# Reading an Antibody Interface on the Co-chaperone p23

Target W92 is a large aromatic residue in an exposed loop of p23, with P90 and K91 before it and K94 just beyond. Beside this loop lie target strands carrying H19, F22, F24 and V26, and a second loop holding D110, S111 and V112. The site therefore offers greasy, aromatic and charged surfaces close together.

The target is a plant (PACMAD clade) form of p23, a co-chaperone that works with Hsp90. The binder is an antibody Fv with one heavy and one light chain, and residues are numbered sequentially along each chain. Every structure and every binding outcome here is computed; nothing has been measured in a laboratory.

Target sequence: MIYAGWLCSPHPSTRWTQHSGFVFIVIEAPAAKDIKCILSPDGHFKFCAMGDDDLSYELDLELFDAINLEESKLTVGPRHITYLIKMADPKWWKRLLKEEGKPPAFLKIDSVSLS

Starting design, heavy and light chains: VH: QVQLVQSGAEVKKPGASVKVSCKASGYTSLFNLRSWVRQAPGQGLEWMGVINNDLLKEYAQKLQGRVTMTTDTSTSTAYMELRSLRSDDTAVYYCARDSYIGMDVWGQGTTVTVSS VL: DIQMTQSPSSLSASVGDRVTITCRASEDIDDGLSWYQQKPGKAPKLLIYAADNLQTGVPSRFSGSGSGTDFTLTISSLQPEDFATYYCQQRYTTLTFGQGTKLEIK

Predicted complex (target, then binder):
């Protein structure tokens, strides 16, 4: 039984990085179907999908700054969903989210680059 | 440990093409960005472009139309092909692992000499 | 493209000296700047990222500072192995390098 009010499962593990005026967001959503992914020019990102065994995946993020929707693209793989997001004003983002402070536990920057 | 190993030196004539390989070992990342940088003799570093598998390919404006970057994920190898070579393309060509912090792992470099 | 201008183009210094190298961006790049060290015949080595963060394994005598358009790399007490060419690189778009600063032994 899915918990009313929100979800019985945690937010999907999500990793991000940036490069060349793009933001990469990778969402771990194995066997995801009925995918709805909405990105607004002001940086509002919503993601919903159905997984196996009545699991649901949800994300609702306010990104650091505005984006260029026409130059952004979504790729759906078997275990991961990747959104390549073009920044409206290419610049270095000090964080993924508009809100300052400690990011949610499900959201990690790519740590593999250090060893 | 992470290592990038590049293919060997090349000597080419003007008008030819060169394809340099860059094989990674020691890790796998979903954000496997590979940048290419070249350095002409006695000159500074010039960024050429970046590739992330099938998601991102960005080339320096100066090289648009002459450069193609590809990857082979089964062998963890990135390739850079530069076409219509000119004598001023003579340089050492580096590949590097690229990430939000910068180019933290570099290949050993590949010398490409373009001479008539 | 964002132009990166390093100053000076070269300098001579003695072991033990404090050395400062500057880098200026043609546009505001916040803290999106990295510093690299290159010795002759070798690939560059990352020293500093995000303007002031020391890469793992880099000696603490290296430090970086700045934001916006003006950035500084400092070597607090120069060692024999620090004689090299230093490059800054903006991390915003097209990832341009500065022209380099050659640090030579006096």
């Amino acid at each position: 039984m899915i918990y009313a009010g929100w979800l019985c499962s945690p937010h999907p593990s999500t990793r991000w990085t940036q490069h060349s005026g793009f933001v990469f967001i990778v969402i771990e959503a194995p066997a995801a179907k009925d995918i709805k992914c909405i990105l607004s020019p002001d940086g509002h990102f919503k993601f919903c999908a159905m997984g196996d065994d009545d699991l649901s995946y949800e994300l609702d993020l306010e990104l650091f700054d505005a984006i260029n929707l026409e130059e952004s693209k979504l790729t759906v793989g078997p275990r991961h969903i990747t959104y390549l997001i073009k920044m409206a004003d290419p610049k270095w983002w000090k964080r993924l989210l508009k809100e300052e402070g400690k990011p949610p536990a499900f959201l990690k920057i790519d740590s593999v680059s250090l060893s | 440990q992470v290592q990038l190993v590049q293919s060997g030196a090349e000597v080419k004539k003007p008008g030819a093409s060169v394809k340099v390989s860059c094989k990674a070992s020691g890790y796998t990342s979903l954000f496997n960005l590979r940048s290419w940088v070249r350095q002409a003799p006695g000159q500074g570093l010039e960024w050429m472009g970046v590739i992330n598998n099938d998601l991102l390919k960005e080339y320096a404006q100066k090289l648009q139309g002459r450069v193609t970057m590809t990857t082979d994920t089964s062998t963890s190898t990135a390739y850079m092909e530069l076409r219509s070579l000119r004598s001023d393309d003579t340089a050492v060509y580096y590949c590097a692992r690229d990430s939000y912090i910068g180019m933290d792992v570099w290949g050993q470099g590949t010398t490409v000499t373009v001479s008539s | 493209d964002i132009q990166m201008t390093q100053s000076p183009s070269s300098l001579s210094a003695s072991v033990g000296d404090r050395v400062t190298i500057t880098c200026r961006a043609s546009e505001d790049i916040d803290d999106g700047l990295s510093w690299y060290q290159q010795k002759p015949g070798k690939a560059p080595k990352l020293l500093i990222y995000a303007a002031d963060n020391l890469q793992t394994g880099v000696p603490s005598r290296f430090s970086g500072s700045g934001s916006g358009t003006d950035f500084t790399l400092t070597i607090s007490s120069l060692q024999p192995e620090d004689f090299a060419t230093y490059y800054c690189q903006q991390r915003y778009t097209t990832l341009t390098f500065g022209q380099g600063t050659k640090l030579e032994i006096k």

Each step makes two swaps in the current reference, the best design so far. The starting design is the first reference, and the model gives it no trustworthy placement on the target.

## Heavy Y100T with light T94S

This step swaps Y to T at heavy position 100, in CDR-H3, and T to S at light position 94, in CDR-L3. The pair is predicted to boost binding by a large margin, and it becomes the reference. There are no reliable earlier contacts to compare. Now heavy T100 hydrogen-bonds to target T17 through its backbone, bonds to Q18, and lies against T17, Q18 and I109. Light S94 makes no lasting contact. The smaller threonine may simply fit better than tyrosine, though the two swaps are not separated.

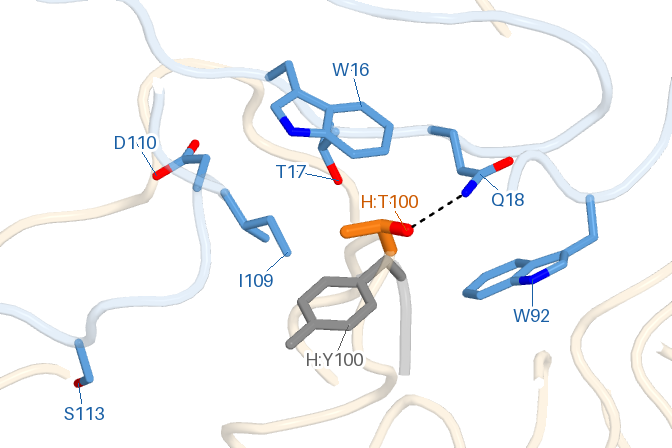
Heavy Y100T near target T17, Q18 and I109, with the old side chain gray, the new one orange and the target's residues blue. Each close-up shows one of several predicted models, with close polar atoms joined by dashes; the description keeps to bonds found in a majority of the models.

## Light D31E with light L95P

Here D becomes E at light position 31, in CDR-L1, and L becomes P at light position 95, in CDR-L3. Computed binding goes up, and the pair is carried forward. Light D31 hydrogen-bonds to target W92; E31 instead lies along that ring. Both L95 and P95 rest against target H19. Elsewhere, heavy R97 gains a hydrogen bond to the backbone of target S111, while heavy L55 loses its contact with K73. These mixed changes do not clearly explain the gain.

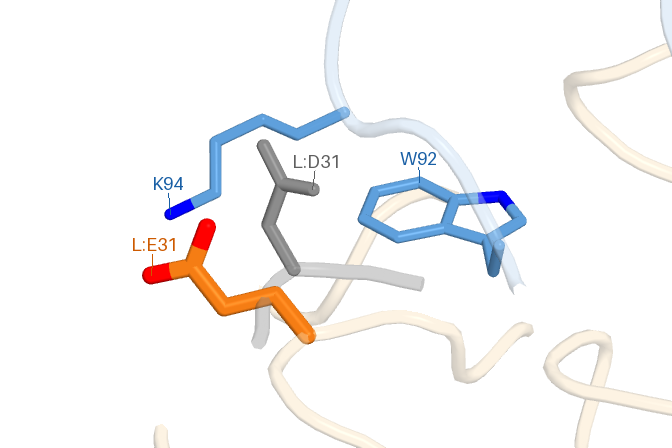
Light D31E beside target W92 and K94.

## Heavy T100S with light E31V

T changes to S at heavy position 100, and E to V at light position 31. The pair scores far below the reference, which stays in place. Heavy S100 keeps the backbone bond to target T17 but loses contact with Q18 and I109. Light V31 still touches W92. Heavy F31 also leaves I25, and heavy R97 loses its bond to S111. Serine lacks threonine's methyl group, which may cost contact at position 100.

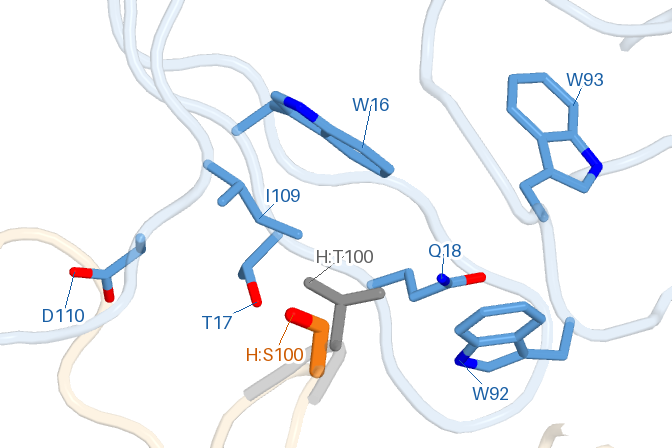
Heavy T100S near target T17, Q18 and I109.

## Heavy S99R with heavy V105F

Both swaps sit in CDR-H3: S to R at heavy position 99, and V to F at heavy position 105. Together they are predicted to be very harmful, so the reference is unchanged. S99 only brushes target T17, Q18 and D110, whereas R99 forms a salt bridge with D110. V105 rests on target V112, but F105 finds no stable partner. Heavy F31's contact with I25 and heavy R97's bond to S111 also vanish. One new charge pair apparently does not make up for these losses.

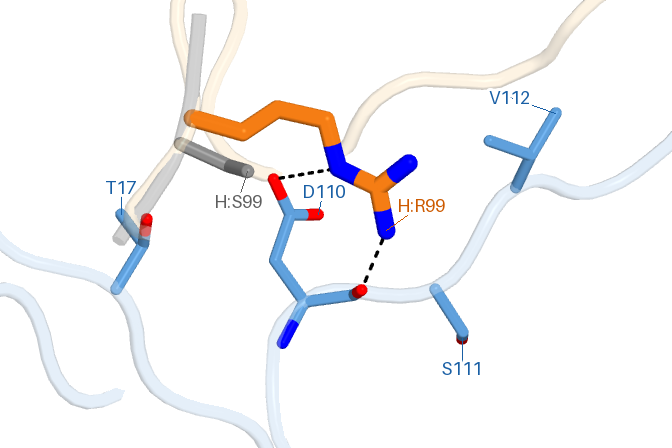
Heavy S99R near target D110, S111 and V112.

## Heavy S29Y with heavy T100V

This step turns S into Y at heavy position 29, in CDR-H1, and T into V at heavy position 100. The predicted effect is strongly negative, and the reference stands. Heavy S29 lightly grazes target D110; Y29 has no lasting contact. V100 touches target W16, Q18 and I109, but both hydrogen bonds of T100 are gone. Valine is close to threonine in size but has no hydroxyl, so lost polarity is a plausible part of the cost.

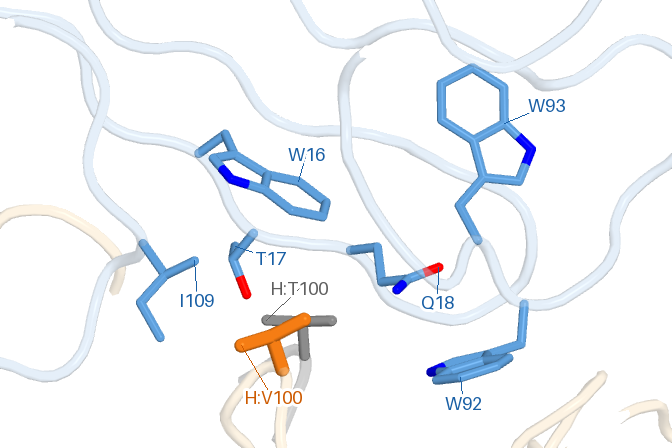
Heavy T100V near target W16, T17, Q18 and I109.

## Light D30T with light P95A

At light position 30, in CDR-L1, D becomes T; at light position 95, P becomes A. The pair is predicted to diminish binding, and it is not kept. Light D30 forms a salt bridge with target K94, while T30 makes only slight contact with W92. P95 touches target H19, but A95 does not hold there. Heavy R97 again loses its bond to S111. Removing a negative charge that faces a lysine probably contributes.

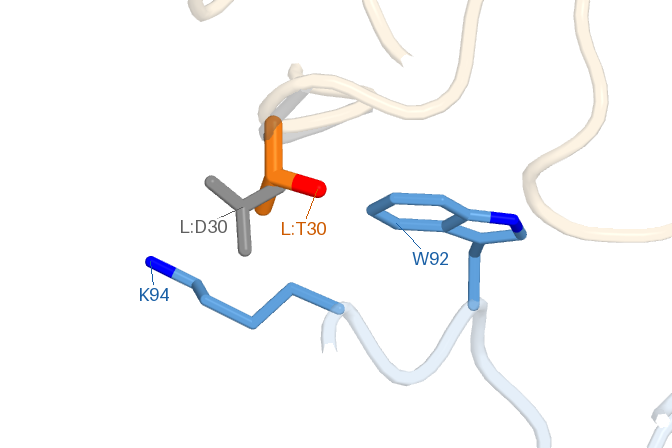
Light D30T beside target W92 and K94.

## Heavy F31I with heavy E58L

F is replaced by I at heavy position 31, in CDR-H1, and E by L at heavy position 58, in CDR-H2. The pair scores above the reference and takes its place. Heavy I31 gives up F31's contacts with target R15 and I25, but keeps those with W16, T17, F24, V26 and D110 and adds a backbone bond to D110. E58 sits against target S20, whereas L58 meets F22. Heavy L30 and I101 also gain contacts, with E28 and S111 respectively. Greasy leucine likely suits an aromatic neighbour better than charged glutamate does.

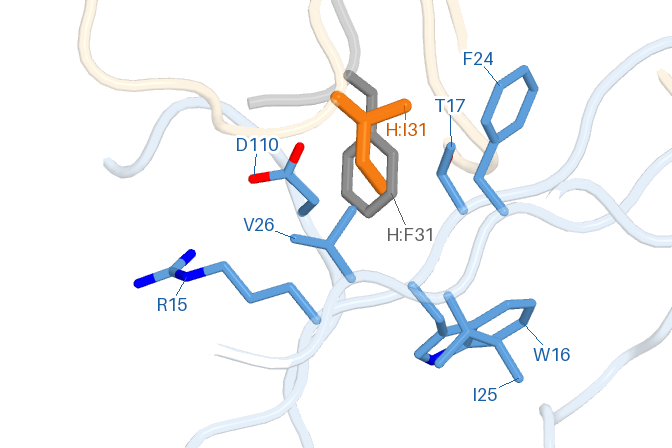
Heavy F31I among target W16, T17, F24, V26 and D110.

## Heavy L30P with light Y92S

The swaps are L to P at heavy position 30, in CDR-H1, and Y to S at light position 92, in CDR-L3. They are predicted to be harmless, with binding about level, and the reference is retained. Heavy L30 covers target R15, V26, E28 and H80 and bonds to D110 through its backbone; P30 keeps only R15. Light Y92 lies on K91 and W92, while S92 hydrogen-bonds to the backbone of W92. The contacts lost at position 30 would suggest a worse result, so they do not explain this one.

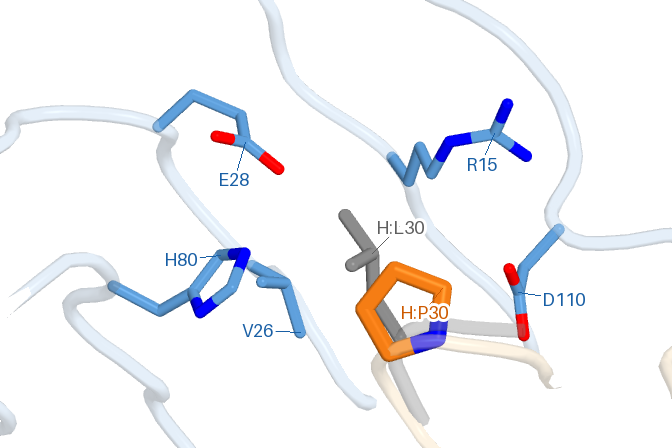
Heavy L30P near target R15, V26, E28, H80 and D110.

## Heavy D104G with light Y92S

D gives way to G at heavy position 104, in CDR-H3, and Y to S at light position 92. Computed binding stays about the same, so the reference does not move. Heavy D104 barely reaches target S111, and G104 has no stable contact, so there is little to lose. Light S92 again trades the contact with K91 and W92 for a bond to the backbone of W92, and that polar bond may offset the lost aromatic surface.

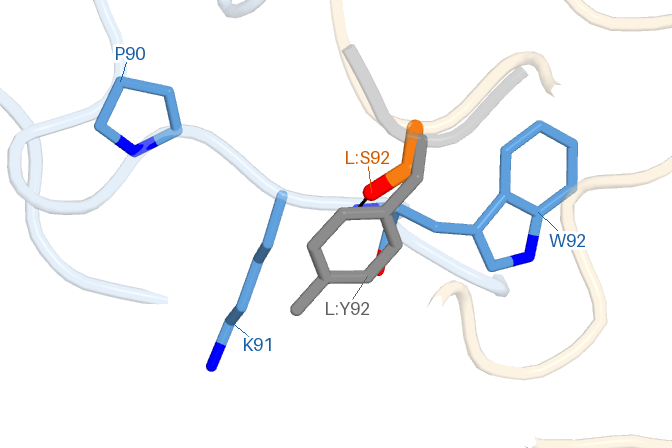
Light Y92S near target P90, K91 and W92.

## Heavy D98Q with heavy D104W

In CDR-H3, D becomes Q at heavy position 98 and W at heavy position 104. The pair is predicted to diminish binding severely, and the reference remains. Heavy D98 both bonds to target H19 and rests on it; Q98 keeps only the contact. W104 gains target S111 and V112. Meanwhile heavy L30, heavy R97 and light S94 lose bonds to D110, S111 and S20. The bulky tryptophan may disturb its surroundings, but the pair cannot show which swap matters more.

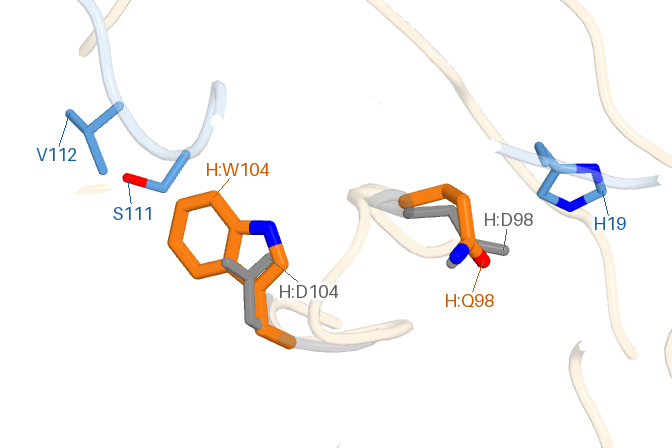
Heavy D98Q and D104W near target H19, S111 and V112.

## Heavy V50E with heavy L55A

This step puts E for V at heavy position 50 and A for L at heavy position 55, both in CDR-H2. The predicted effect is negative and large, and neither swap is kept. V50 rests on target H19, and L55 on K73 and T82. With both changed, the model no longer places the antibody reliably, so no new contacts can be read. Losing greasy surface at both positions is a reasonable suspect.

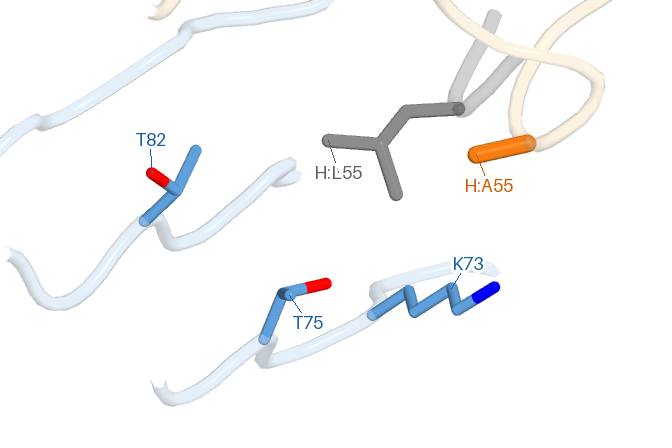
Heavy L55A near target K73, T75 and T82.

## Heavy N52W with heavy I101Q

N changes to W at heavy position 52, in CDR-H2, and I to Q at heavy position 101, in CDR-H3. The pair scores below the reference, which holds. W52 keeps N52's contact with target F24 and adds T82 and L84. Q101, however, only skims I109 and S111, where I101 sits firmly on S111. Light Y92 gains a backbone bond with W92, and heavy R97 loses S111. More contact at position 52 evidently does not guarantee a better prediction.

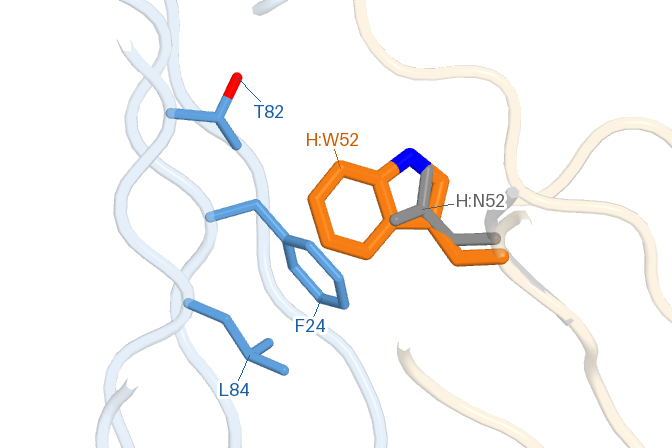
Heavy N52W near target F24, T82 and L84.

## Heavy L56F with light G32A

L becomes F at heavy position 56, in CDR-H2, and G becomes A at light position 32, in CDR-L1. The pair is predicted to be harmless, leaving binding about even and the reference unchanged. F56 keeps target F22 and F24 and adds L84; A32 settles against W92, which G32 only grazes. Against that, heavy L58 loses F22 and heavy I101 loses S111. Gains and losses may roughly cancel.

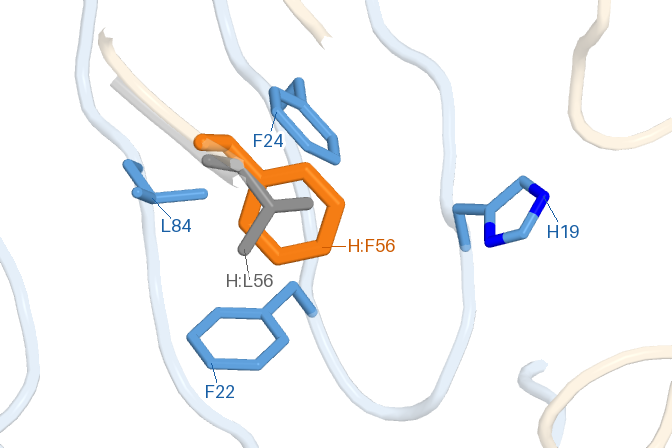
Heavy L56F near target F22, F24 and L84.

## Heavy I101T with light G32L

I is exchanged for T at heavy position 101, and G for L at light position 32. Computed binding goes down sharply, and the pair is dropped. T101 loses I101's contact with target S111, while L32 gains W92. Further off, heavy L30 leaves E28, heavy W47 leaves H19, and heavy R97 loses S111. The larger leucine may shift neighbouring parts of the antibody, though the pair leaves that unproven.

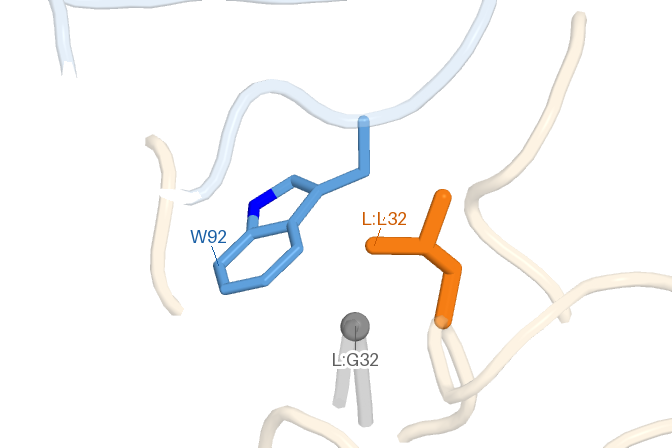
Light G32L beside target W92.

## Heavy L30G with light G32F

L turns into G at heavy position 30, and G into F at light position 32. The pair scores far below the reference, which is kept. G30 retains only a faint touch on target D110, losing L30's contacts with R15, V26, E28 and H80. F32 lies on W92. Heavy W47 leaves H19, heavy R97 loses S111, and heavy T100 loses its backbone bond to T17. Glycine has no side chain to cover the surface that leucine covers, a likely part of the loss.

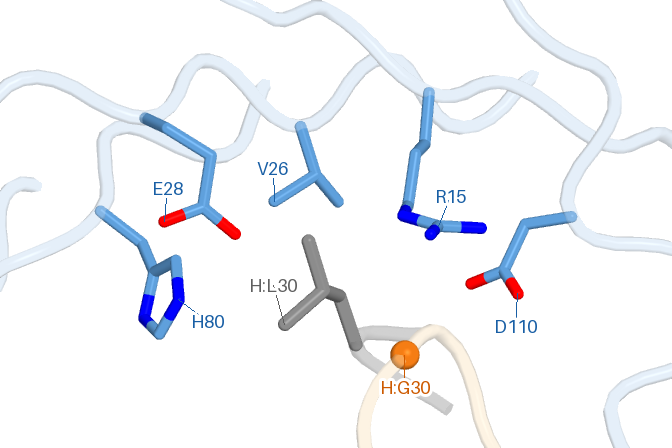
Heavy L30G near target R15, V26, E28, H80 and D110.

## Heavy I31F with heavy T100G

I returns to F at heavy position 31, and T becomes G at heavy position 100. The pair is predicted to be harmful, and the reference stays. F31 regains target R15 but loses the backbone bond to D110. G100 merely grazes T17, Q18, H19 and W92, without T100's hydrogen bonds. Heavy L30 and W47 also lose contacts, despite new ones from heavy S99 and I101. Glycine's missing side chain plausibly weakens the hold at position 100.

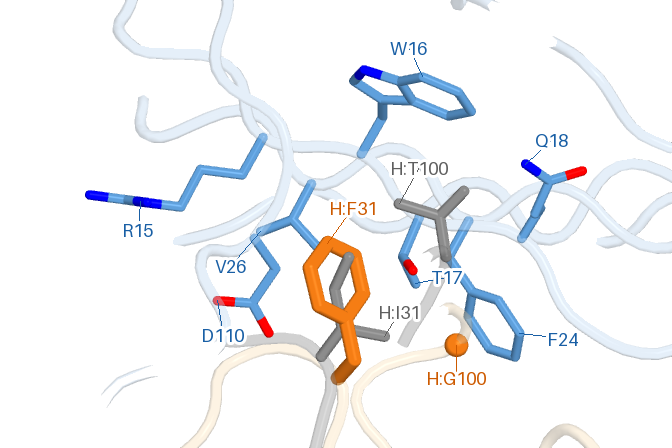
Heavy I31F and T100G near target W16, T17, Q18, F24 and D110.

## The best design

The best design is the reference set by heavy F31I with light-chain partners already in place: it carries heavy F31I, E58L and Y100T, and light D31E, T94S and L95P. Its predicted binding is far above that of the starting design, and its modelled interface is confident.

Final design, heavy and light chains: VH: QVQLVQSGAEVKKPGASVKVSCKASGYTSLINLRSWVRQAPGQGLEWMGVINNDLLKLYAQKLQGRVTMTTDTSTSTAYMELRSLRSDDTAVYYCARDSTIGMDVWGQGTTVTVSS VL: DIQMTQSPSSLSASVGDRVTITCRASEDIDEGLSWYQQKPGKAPKLLIYAADNLQTGVPSRFSGSGSGTDFTLTISSLQPEDFATYYCQQRYTSPTFGQGTKLEIK

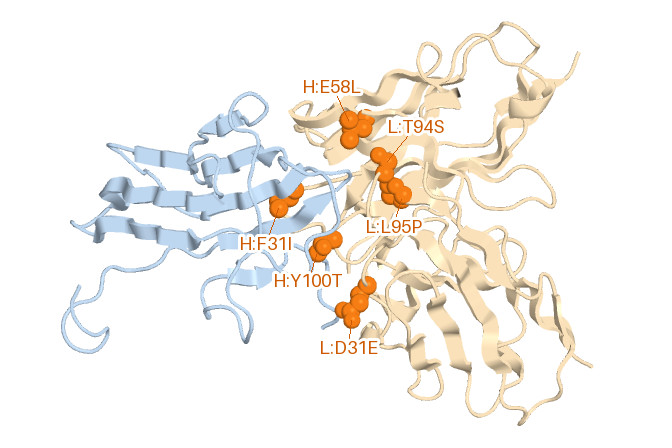
The whole final complex, with the target pale blue, the binder pale orange, and the side chains that differ from the start as orange spheres.

## What this target wants from a binder

The predictions favor a greasy heavy-chain surface over the target strands. V50, L55, L56 and L58 meet H19, K73, T82, F22 and F24. Phenylalanine is tolerated at position 56 in its pair, but glutamate at 50 and alanine at 55 together are very costly. At position 31, isoleucine appears in the better pair and phenylalanine in the worse, though neither test isolates it.

Heavy position 100 favors threonine, which combines a small greasy part with a hydroxyl. Serine, valine and glycine all appear in losing pairs. Position 101 seems to want a greasy residue, since glutamine and threonine both come with losses. D98 is best left to bond with H19. Position 30 is less clear: proline sits in a neutral pair, glycine in a very poor one.

On the light chain, an acid at position 30 suits K94. Near W92, position 92 accepts tyrosine or serine, and position 32 looks safest small: alanine is tolerated, while leucine and phenylalanine come with large losses.

Avoid judging a swap by its new contacts alone. R99 gains a salt bridge, and W52 and W104 gain surface, yet all belong to losing pairs. Heavy R97's bond to S111 disappears in many of those pairs too, so it is worth preserving, although its loss may be a symptom rather than a cause.